# Redesigning a nanobody against a Staphylococcus carnosus Abi family protein

Target sequence: MKDINAIKTYLKTSKESKPYLSCKEQVILLKDRGLIIDNEEFALLQLEIISYYSLINAYSHFFKDKDNDHFVENTHFRDLFHCYQNDMRLKIMLKTLEEMIYMH

Starting nanobody: QVQLVESGGGLVRTGGSLRLSCAASGSTVKYPFMKWYRQAPGLQREWIATISRKGNTDYASSVEGRFTGSRENEETVYLYLNNLEPEDTAVYYCEVVLVRRDESYWGQGTQVTVSS

Predicted complex (target, then binder):
Amino acid sequence: MKDINAIKTYLKTSKESKPYLSCKEQVILLKDRGLIIDNEEFALLQLEIISYYSLINAYSHFFKDKDNDHFVENTHFRDLFHCYQNDMRLKIMLKTLEEMIYMH
Amino acid sequence: QVQLVESGGGLVRTGGSLRLSCAASGSTVKYPFMKWYRQAPGLQREWIATISRKGNTDYASSVEGRFTGSRENEETVYLYLNNLEPEDTAVYYCEVVLVRRDESYWGQGTQVTVSS
């Protein structure tokens, strides 16, 4: 016989995968995980422009403990942003070289 | 398995106050990330408040200054609704976010009705 209380609780609760988090909530989450954010307005803007996936998920494993839940001590938002910037500078340089080769 | 119960709704006059609660149990994550939403009939669900794992809060502009969220403990958060207006009439929902598991849980909500 099924537990009546467990059935009632299940009926009151629904589960959802991949919940939505706003950029403000993403900043709060990052701080909860130990990321130092020196300038919140800048971080909010970059998360809006670049996205959490492209900026945080793409580079965070370089700065996290083995379990991927908490940033190592003294990790700053700008450390992740610098990784992004360097990748973008490399991509621009490679595209420029391709255009120069194509023109010849 | 997460067990989630919202409560504290009811009928109140304009200018009145209510305290809603969201109790989440069965979670392996201490101090889960918790959010409040509301939905009036025929409208889209509206985010209104967030209470982080460490008790940091954020509010929608429509309720800021009138509503206050707080964390009681690792399983329970409150939402204090003050200076209520008829436009605040809605079913209020709590979402418990288990960020490490990339999932969330919702209750069935609690009705708040504000009369003139």

The target site combines a helical segment from Lys24 to Arg33, an extended stretch around Lys15 and Pro19, and a loop carrying Asp69. Initially, the nanobody's CDR1 and CDR2 loops meet the helix, while CDR3 lies along the extended stretch. Numbering is sequential along each chain rather than by an antibody scheme.

All structures and outcomes here are computed predictions, untested by experiment. Each design is made from and compared with the template, meaning the best sequence so far. Replacements are always in the nanobody.

## Design 1: F33L, R53G, S104G, Y105R

Phe33 rests against target Leu21 and Glu25, and Tyr105 against target Thr13 and Lys15. The backbones of Arg53 and Ser104 hydrogen-bond to target Asp32 and Glu16, respectively.

The set is predicted to impair binding severely, and no reliable complex emerges. Two new glycines may loosen loops that bind through their backbones.

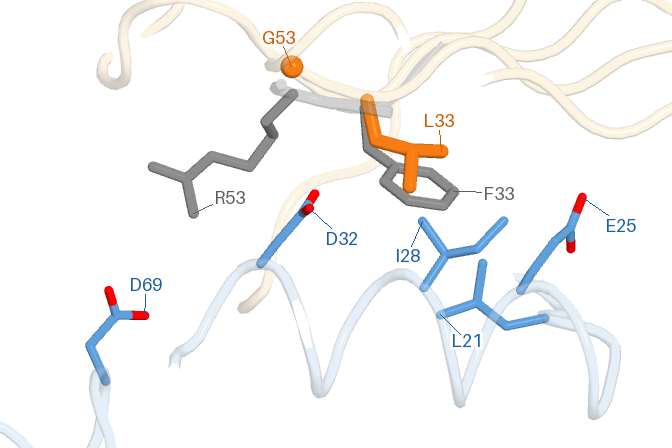
F33L and R53G near target Leu21, Glu25 and Asp32, with old side chains gray, new ones orange and target residues blue. Dashes in these pictures mark polar contacts in a single prediction; a bond that most other predictions lack is treated as absent in the text.

## Design 2: K54L, D58P, S104G

In CDR2, Lys54 contacts target Asp32, and Asp58 forms a salt bridge with target Lys24. In CDR3, Ser104 lies against target Pro19.

This design is inferior by the score, and its placement is uncertain. Removing two charges that complement the helix may contribute.

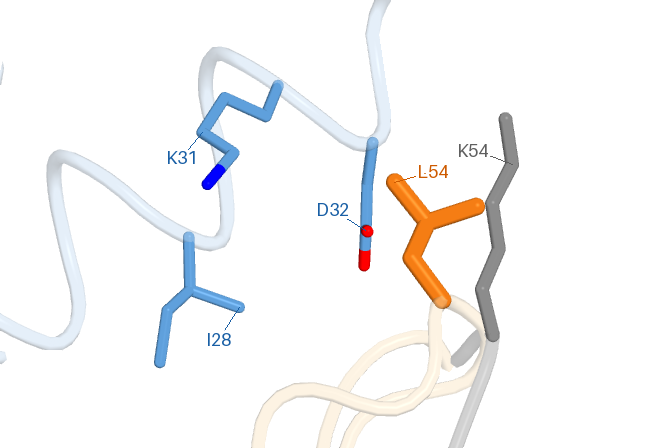
K54L on the template's pose, beside target Ile28, Lys31 and Asp32.

## Design 3: F33L, D102R

Phe33 covers target Leu21 and Glu25, while Asp102 holds target Lys18 through a salt bridge and a backbone hydrogen bond.

The pair is predicted to be tolerated, without gain, so the template stays. The nanobody shifts: Leu33 meets target Glu25 and Leu29, and Arg102 grazes target Pro19 and Tyr20. Gains and losses may cancel, as Lys54 acquires a backbone hydrogen bond to target Asp32 while Thr50 releases target Glu25.

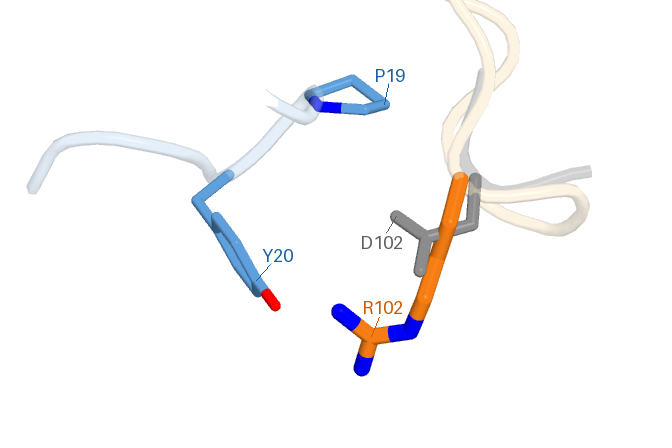
D102R near target Pro19 and Tyr20, with the template laid onto the new pose.

## Design 4: T50G, R100M, E103D

Thr50 hydrogen-bonds to target Glu25, Arg100 touches target Asp69, and Glu103 pairs with target Lys15.

These replacements are predicted to be highly damaging, leaving no dependable binding mode. Glycine lacks the hydroxyl, methionine lacks the charge and aspartate has less reach, so several polar contacts may suffer together.

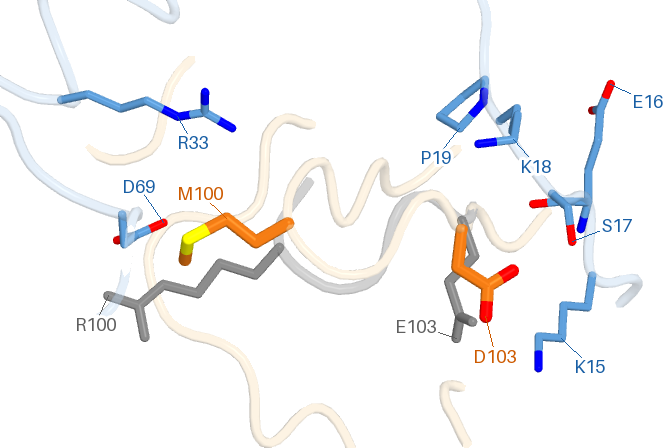
E103D and R100M on the template's pose, near target Lys15, Arg33 and Asp69.

## Design 5: Y31D, F33L, N56Y

In CDR1, Tyr31 has no steady partner and Phe33 sits on target Leu21 and Glu25. In CDR2, Asn56 only brushes target Ile28 and Asp32.

The combination is predicted to improve binding and becomes the template. Tyr56 lies against target Ile28, Lys31 and Asp32, whereas Leu33 makes light contact and Asp31 none that persists. Lys54 gains a backbone hydrogen bond to target Asp32, and Asp58 loses its salt bridge. An aromatic ring covering the helix is a plausible benefit, though its effect is not isolated.

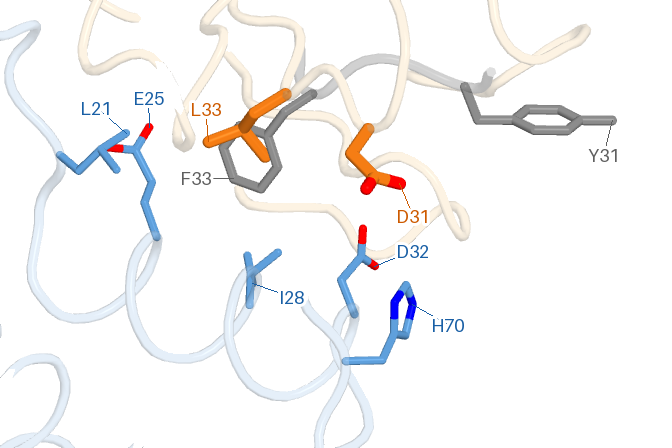
F33L and Y31D with target Leu21, Glu25, Ile28 and His70.

## Design 6: R53K, Y56P, Y105F

Arg53 bonds through its backbone to target Asp32, Tyr56 covers the helix, and Tyr105 contacts target Thr13 and Lys15.

The design is predicted to weaken binding greatly and cannot be placed reliably. Proline is the likeliest cause, since it removes the ring and constrains the backbone, while the other replacements are conservative.

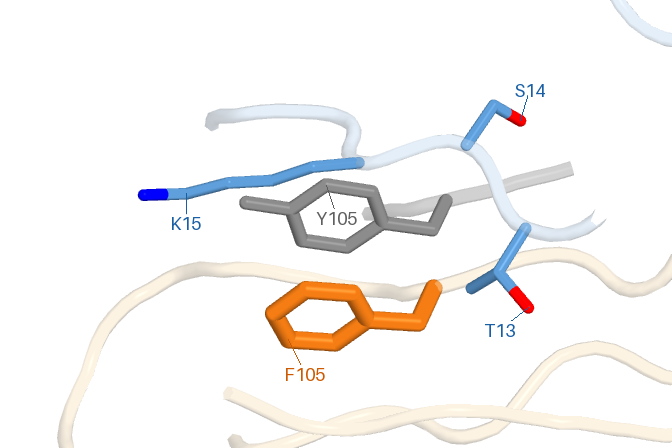
Y105F beside target Thr13, Ser14 and Lys15.

## Design 7: Y56F, V99D

Tyr56 rests on target Ile28, Lys31 and Asp32, and Val99 in CDR3 meets target Leu29.

By the score, this pair is far inferior, with no clear docking position. Pressing aspartate against leucine probably costs the charged group its water without supplying a partner.

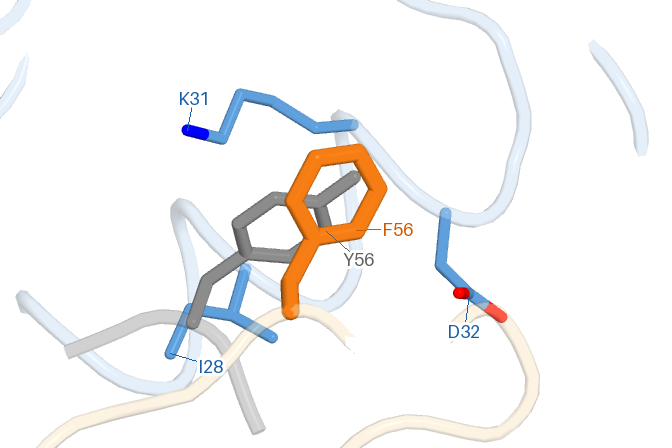
Y56F with target Ile28, Lys31 and Asp32.

## Design 8: S52D, T57F, E103R, Y105F

Ser52 hydrogen-bonds to target Asp32, and Thr57 skims target Ile28. Glu103 forms a salt bridge with target Lys15, which Tyr105 also touches.

Together the replacements are predicted to be very damaging. The new contacts are uncertain, but repulsion is plausible: Asp52 would face target Asp32, and Arg103 target Lys15.

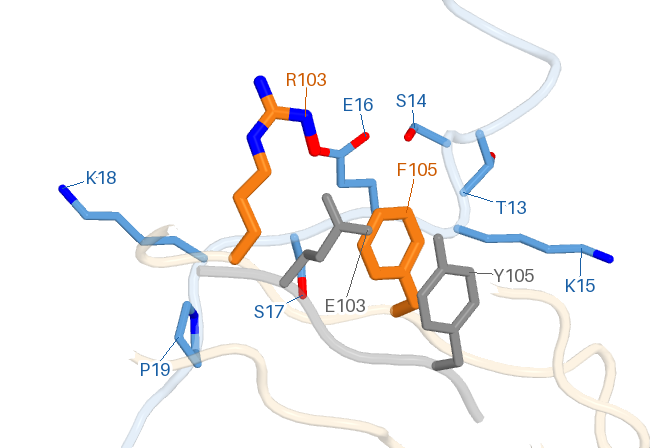
E103R and Y105F along target Thr13 to Pro19.

## Design 9: S52G, R53A

Both CDR2 residues hydrogen-bond to target Asp32, Ser52 by its side chain and Arg53 by its backbone.

The pair is predicted to strengthen binding and is carried forward. Gly52 gives up its hydrogen bond, but Ala53 keeps the backbone bond and now also packs against target Asp32, which Tyr56 releases. Asp31 gains a hydrogen bond to target His70. Farther away, Leu4 loses its bond to target Thr13, and Glu95 no longer crowds the like-charged target Glu16. Smaller side chains may let the loop settle more comfortably on the helix.

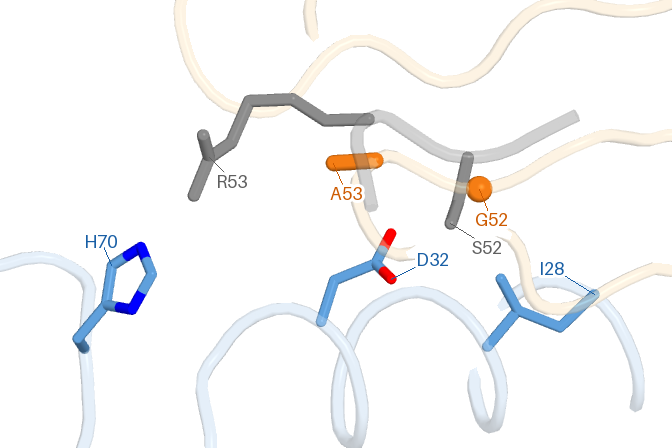
R53A and S52G near target Ile28, Asp32 and His70.

## Design 10: K54S, T57H, D102E, S104T

Lys54 hydrogen-bonds to target Asp32 through both backbone and side chain, and Asp102 pairs with target Lys18. Thr57 and Ser104 lightly touch target Ile28 and Pro19, respectively.

This set is predicted to impair binding sharply, and no trustworthy arrangement results. Serine probably cannot match lysine's reach, and added bulk at 57 or 104 may also interfere.

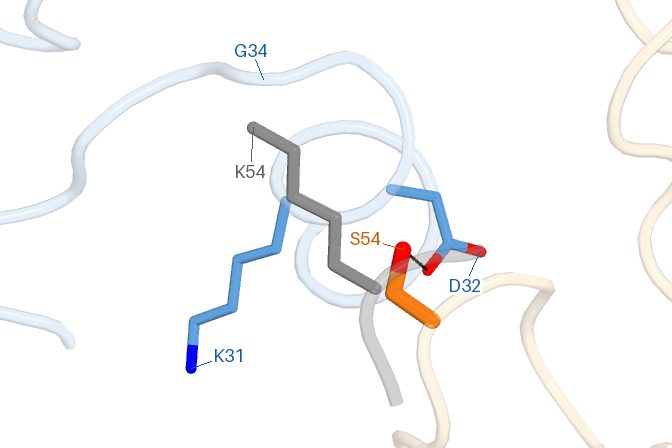
K54S beside target Lys31, Asp32 and Gly34.

## Design 11: G52K, V99I, D102V

Gly52 lies near target Ile28 and Asp32, Val99 contacts target Leu29, and Asp102 pairs with target Lys18.

The result is far inferior by the score, with its contacts unresolved. A long lysine may not fit where CDR2 approaches the helix, although either CDR3 replacement could contribute.

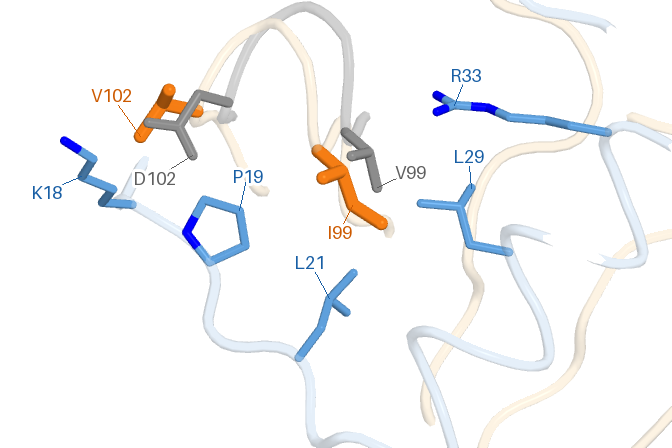
V99I and D102V on the template's pose, near target Lys18 and Leu29.

## Design 12: T50P, D58S, D102E, S104L

Thr50 hydrogen-bonds to target Glu25, and Asp58 rests on target Lys24. Asp102 pairs with target Lys18, while Ser104 grazes target Pro19.

The replacements are predicted to weaken binding substantially. The nanobody moves, leaving Glu102 and Leu104 without steady partners and Ser58 with only glancing contacts. Pro50 touches target Glu25 and Ile28 but cannot donate a hydrogen bond. The loss therefore seems spread across CDR2 and CDR3.

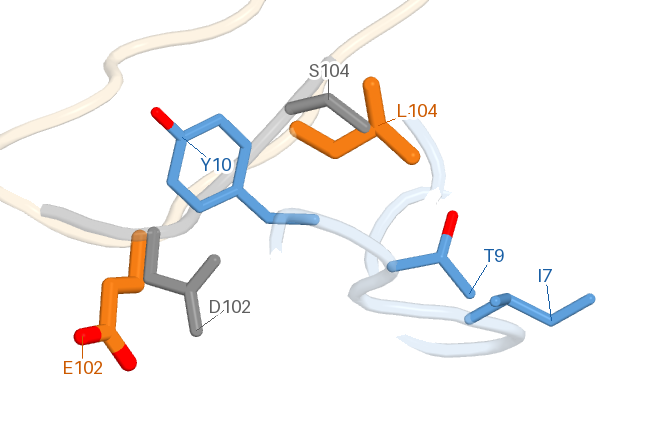
D102E and S104L with target Ile7, Thr9 and Tyr10, the template laid onto the new pose.

## Design 13: L33Y, T57L, D102E, Y105F

Leu33 now sits against target Leu21, Thr57 brushes target Ile28, and Asp102 pairs with target Lys18. Tyr105 has no lasting contact.

This combination is predicted to be strongly damaging and yields no convincing complex. Tyrosine may be awkward beside the nonpolar target Leu21, but four simultaneous changes obscure the cause.

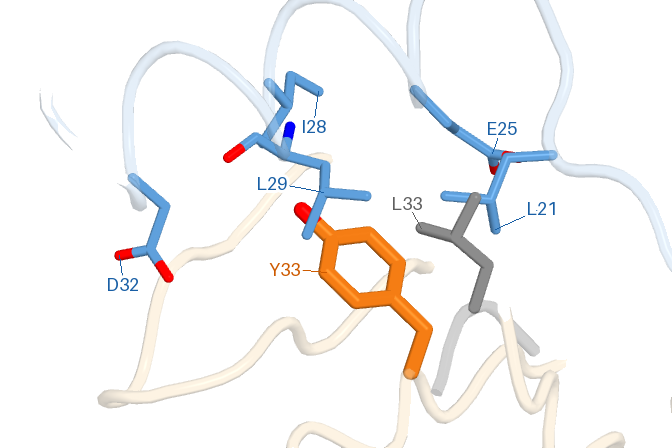
L33Y among target Leu21, Glu25, Ile28 and Leu29.

## Design 14: L33Y, S104A

Leu33 contacts target Leu21, and Ser104 just reaches target Pro19.

The pair is predicted to impair binding heavily, and its orientation is undetermined. Since phenylalanine fits position 33 in the starting design, tyrosine's hydroxyl or the remodelled surroundings may be the difficulty. Losing the Ser104 hydroxyl is another possibility.

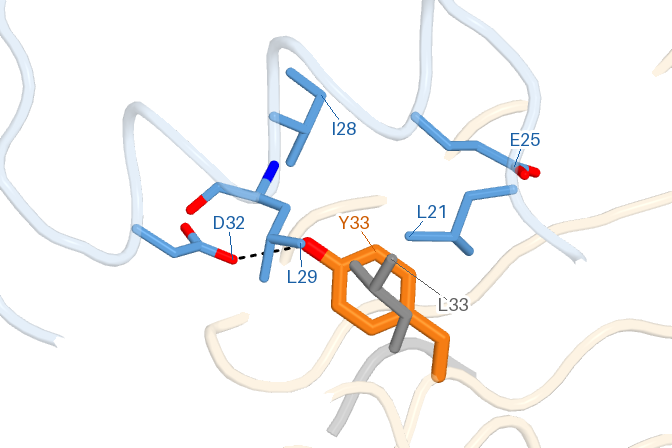
L33Y with target Leu21, Leu29 and Asp32.

## Design 15: K54P, V97L, S104G

Lys54 hydrogen-bonds to target Asp32. Val97 rests on target Pro19, which Ser104 touches lightly.

The score places this design far below the template, and no reliable contacts can be read. Proline has neither a backbone NH nor lysine's amino group, so it probably disrupts the bonding to target Asp32. The other replacements may disturb the fit around target Pro19.

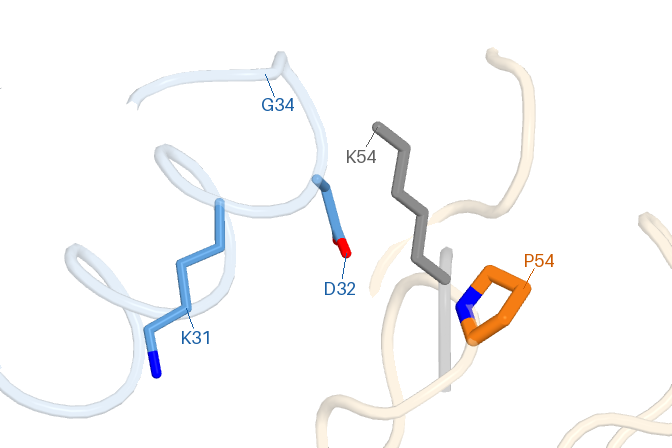
K54P on the template's pose, beside target Lys31, Asp32 and Gly34.

## Design 16: L33S, A53Y

Leu33 meets target Leu21, while Ala53 nestles against target Asp32 and bonds to it through the backbone.

These changes are predicted to weaken binding markedly, with no well-defined complex. Serine likely sacrifices nonpolar contact, and a rigid ring at 53 may crowd the helix.

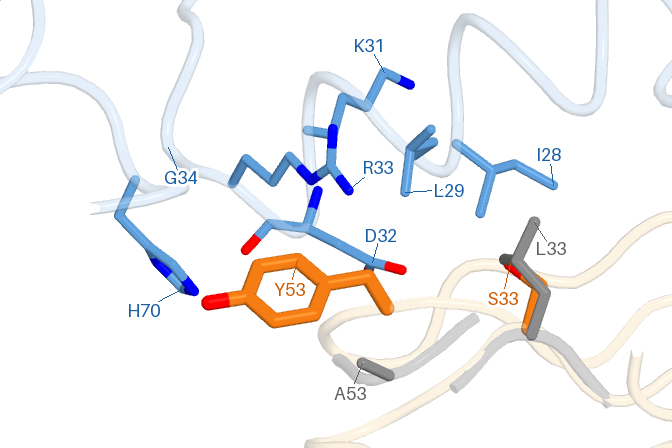
A53Y and L33S on the template's pose, near target Ile28, Asp32 and His70.

## Design 17: T28G, V29I, R100S, D102R

Thr28 and Val29 in CDR1 have no steady target contacts. In CDR3, Arg100 and Asp102 form salt bridges with target Asp69 and Lys18, respectively.

The set is predicted to be advantageous and becomes the template, although both salt bridges disappear. Ser100 hydrogen-bonds to target Arg33 and Asp69, while Arg102 only skims target Pro19. A small hydroxyl, able to donate and accept hydrogen bonds, may suit that mixed-charge spot. Gly28 and Ile29 remain without partners, so contacts cannot explain any contribution from them.

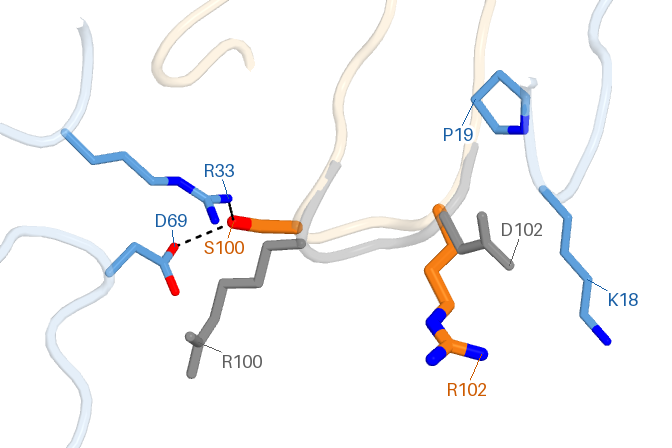
R100S and D102R with target Lys18, Pro19, Arg33 and Asp69.

## Design 18: T50S, Y56F, T57A, Y105F

Thr50 hydrogen-bonds to target Glu25, and Tyr56 covers target Ile28 and Lys31. Thr57 grazes target Lys24 and Ile28, and Tyr105 grazes target Lys15.

The design is inferior by the score and is not kept. Ser50 and Phe56 preserve their predecessors' contacts, but Leu33 no longer packs against target Leu21. Trimming several side chains may alter the seating, though the contacts give no clear explanation.

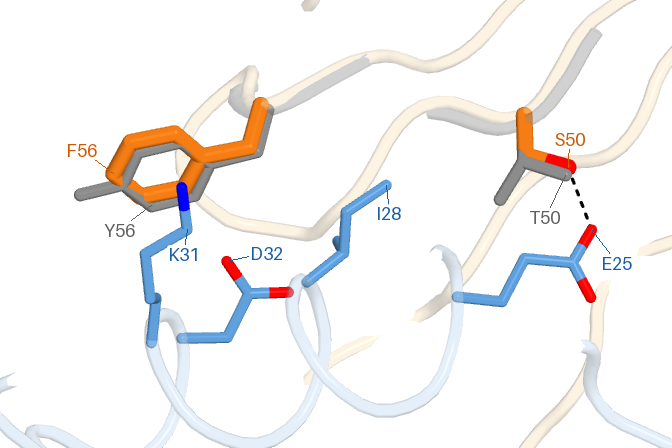
Y56F and T50S near target Glu25, Ile28 and Lys31.

## The resulting nanobody

Design 17 is the best overall and far superior to the start by the score, with moderate confidence in its predicted interface. It carries T28G, V29I, Y31D, F33L, S52G, R53A, N56Y, R100S and D102R.

Final sequence: QVQLVESGGGLVRTGGSLRLSCAASGSGIKDPLMKWYRQAPGLQREWIATIGAKGYTDYASSVEGRFTGSRENEETVYLYLNNLEPEDTAVYYCEVVLVSRRESYWGQGTQVTVSS

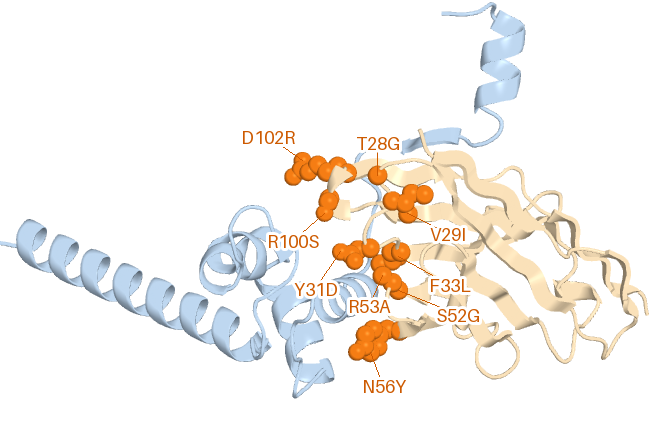
The final complex, with the target pale blue, the nanobody pale orange and the replaced side chains as orange spheres.

## What this target wants from a binder

The predictions favor a close fit to the target helix. In the nanobody, this means small residues at 52 and 53, backbone hydrogen bonds from 53 and 54 to target Asp32, and tyrosine at 56 over target Ile28 and Lys31. Lys35 and Thr50 supply a positive charge and a hydroxyl for target Glu25.

Modest nonpolar side chains suit the neighboring patch: Leu33, Val97 and Val99 meet target Leu21, Pro19 and Leu29, respectively. Polar groups serve the target loop, with Lys30 and Ser100 engaging target Asp69 and Asp31 engaging target His70. Salt bridges from nanobody positions 58, 100 and 102 appear dispensable.

The predictions disfavor designs with proline in CDR2, charge at 52 or 99, tyrosine or serine at 33, or any tested replacement of Glu103 or Ser104. Because every design changes several residues, these preferences describe combinations more securely than individual side chains.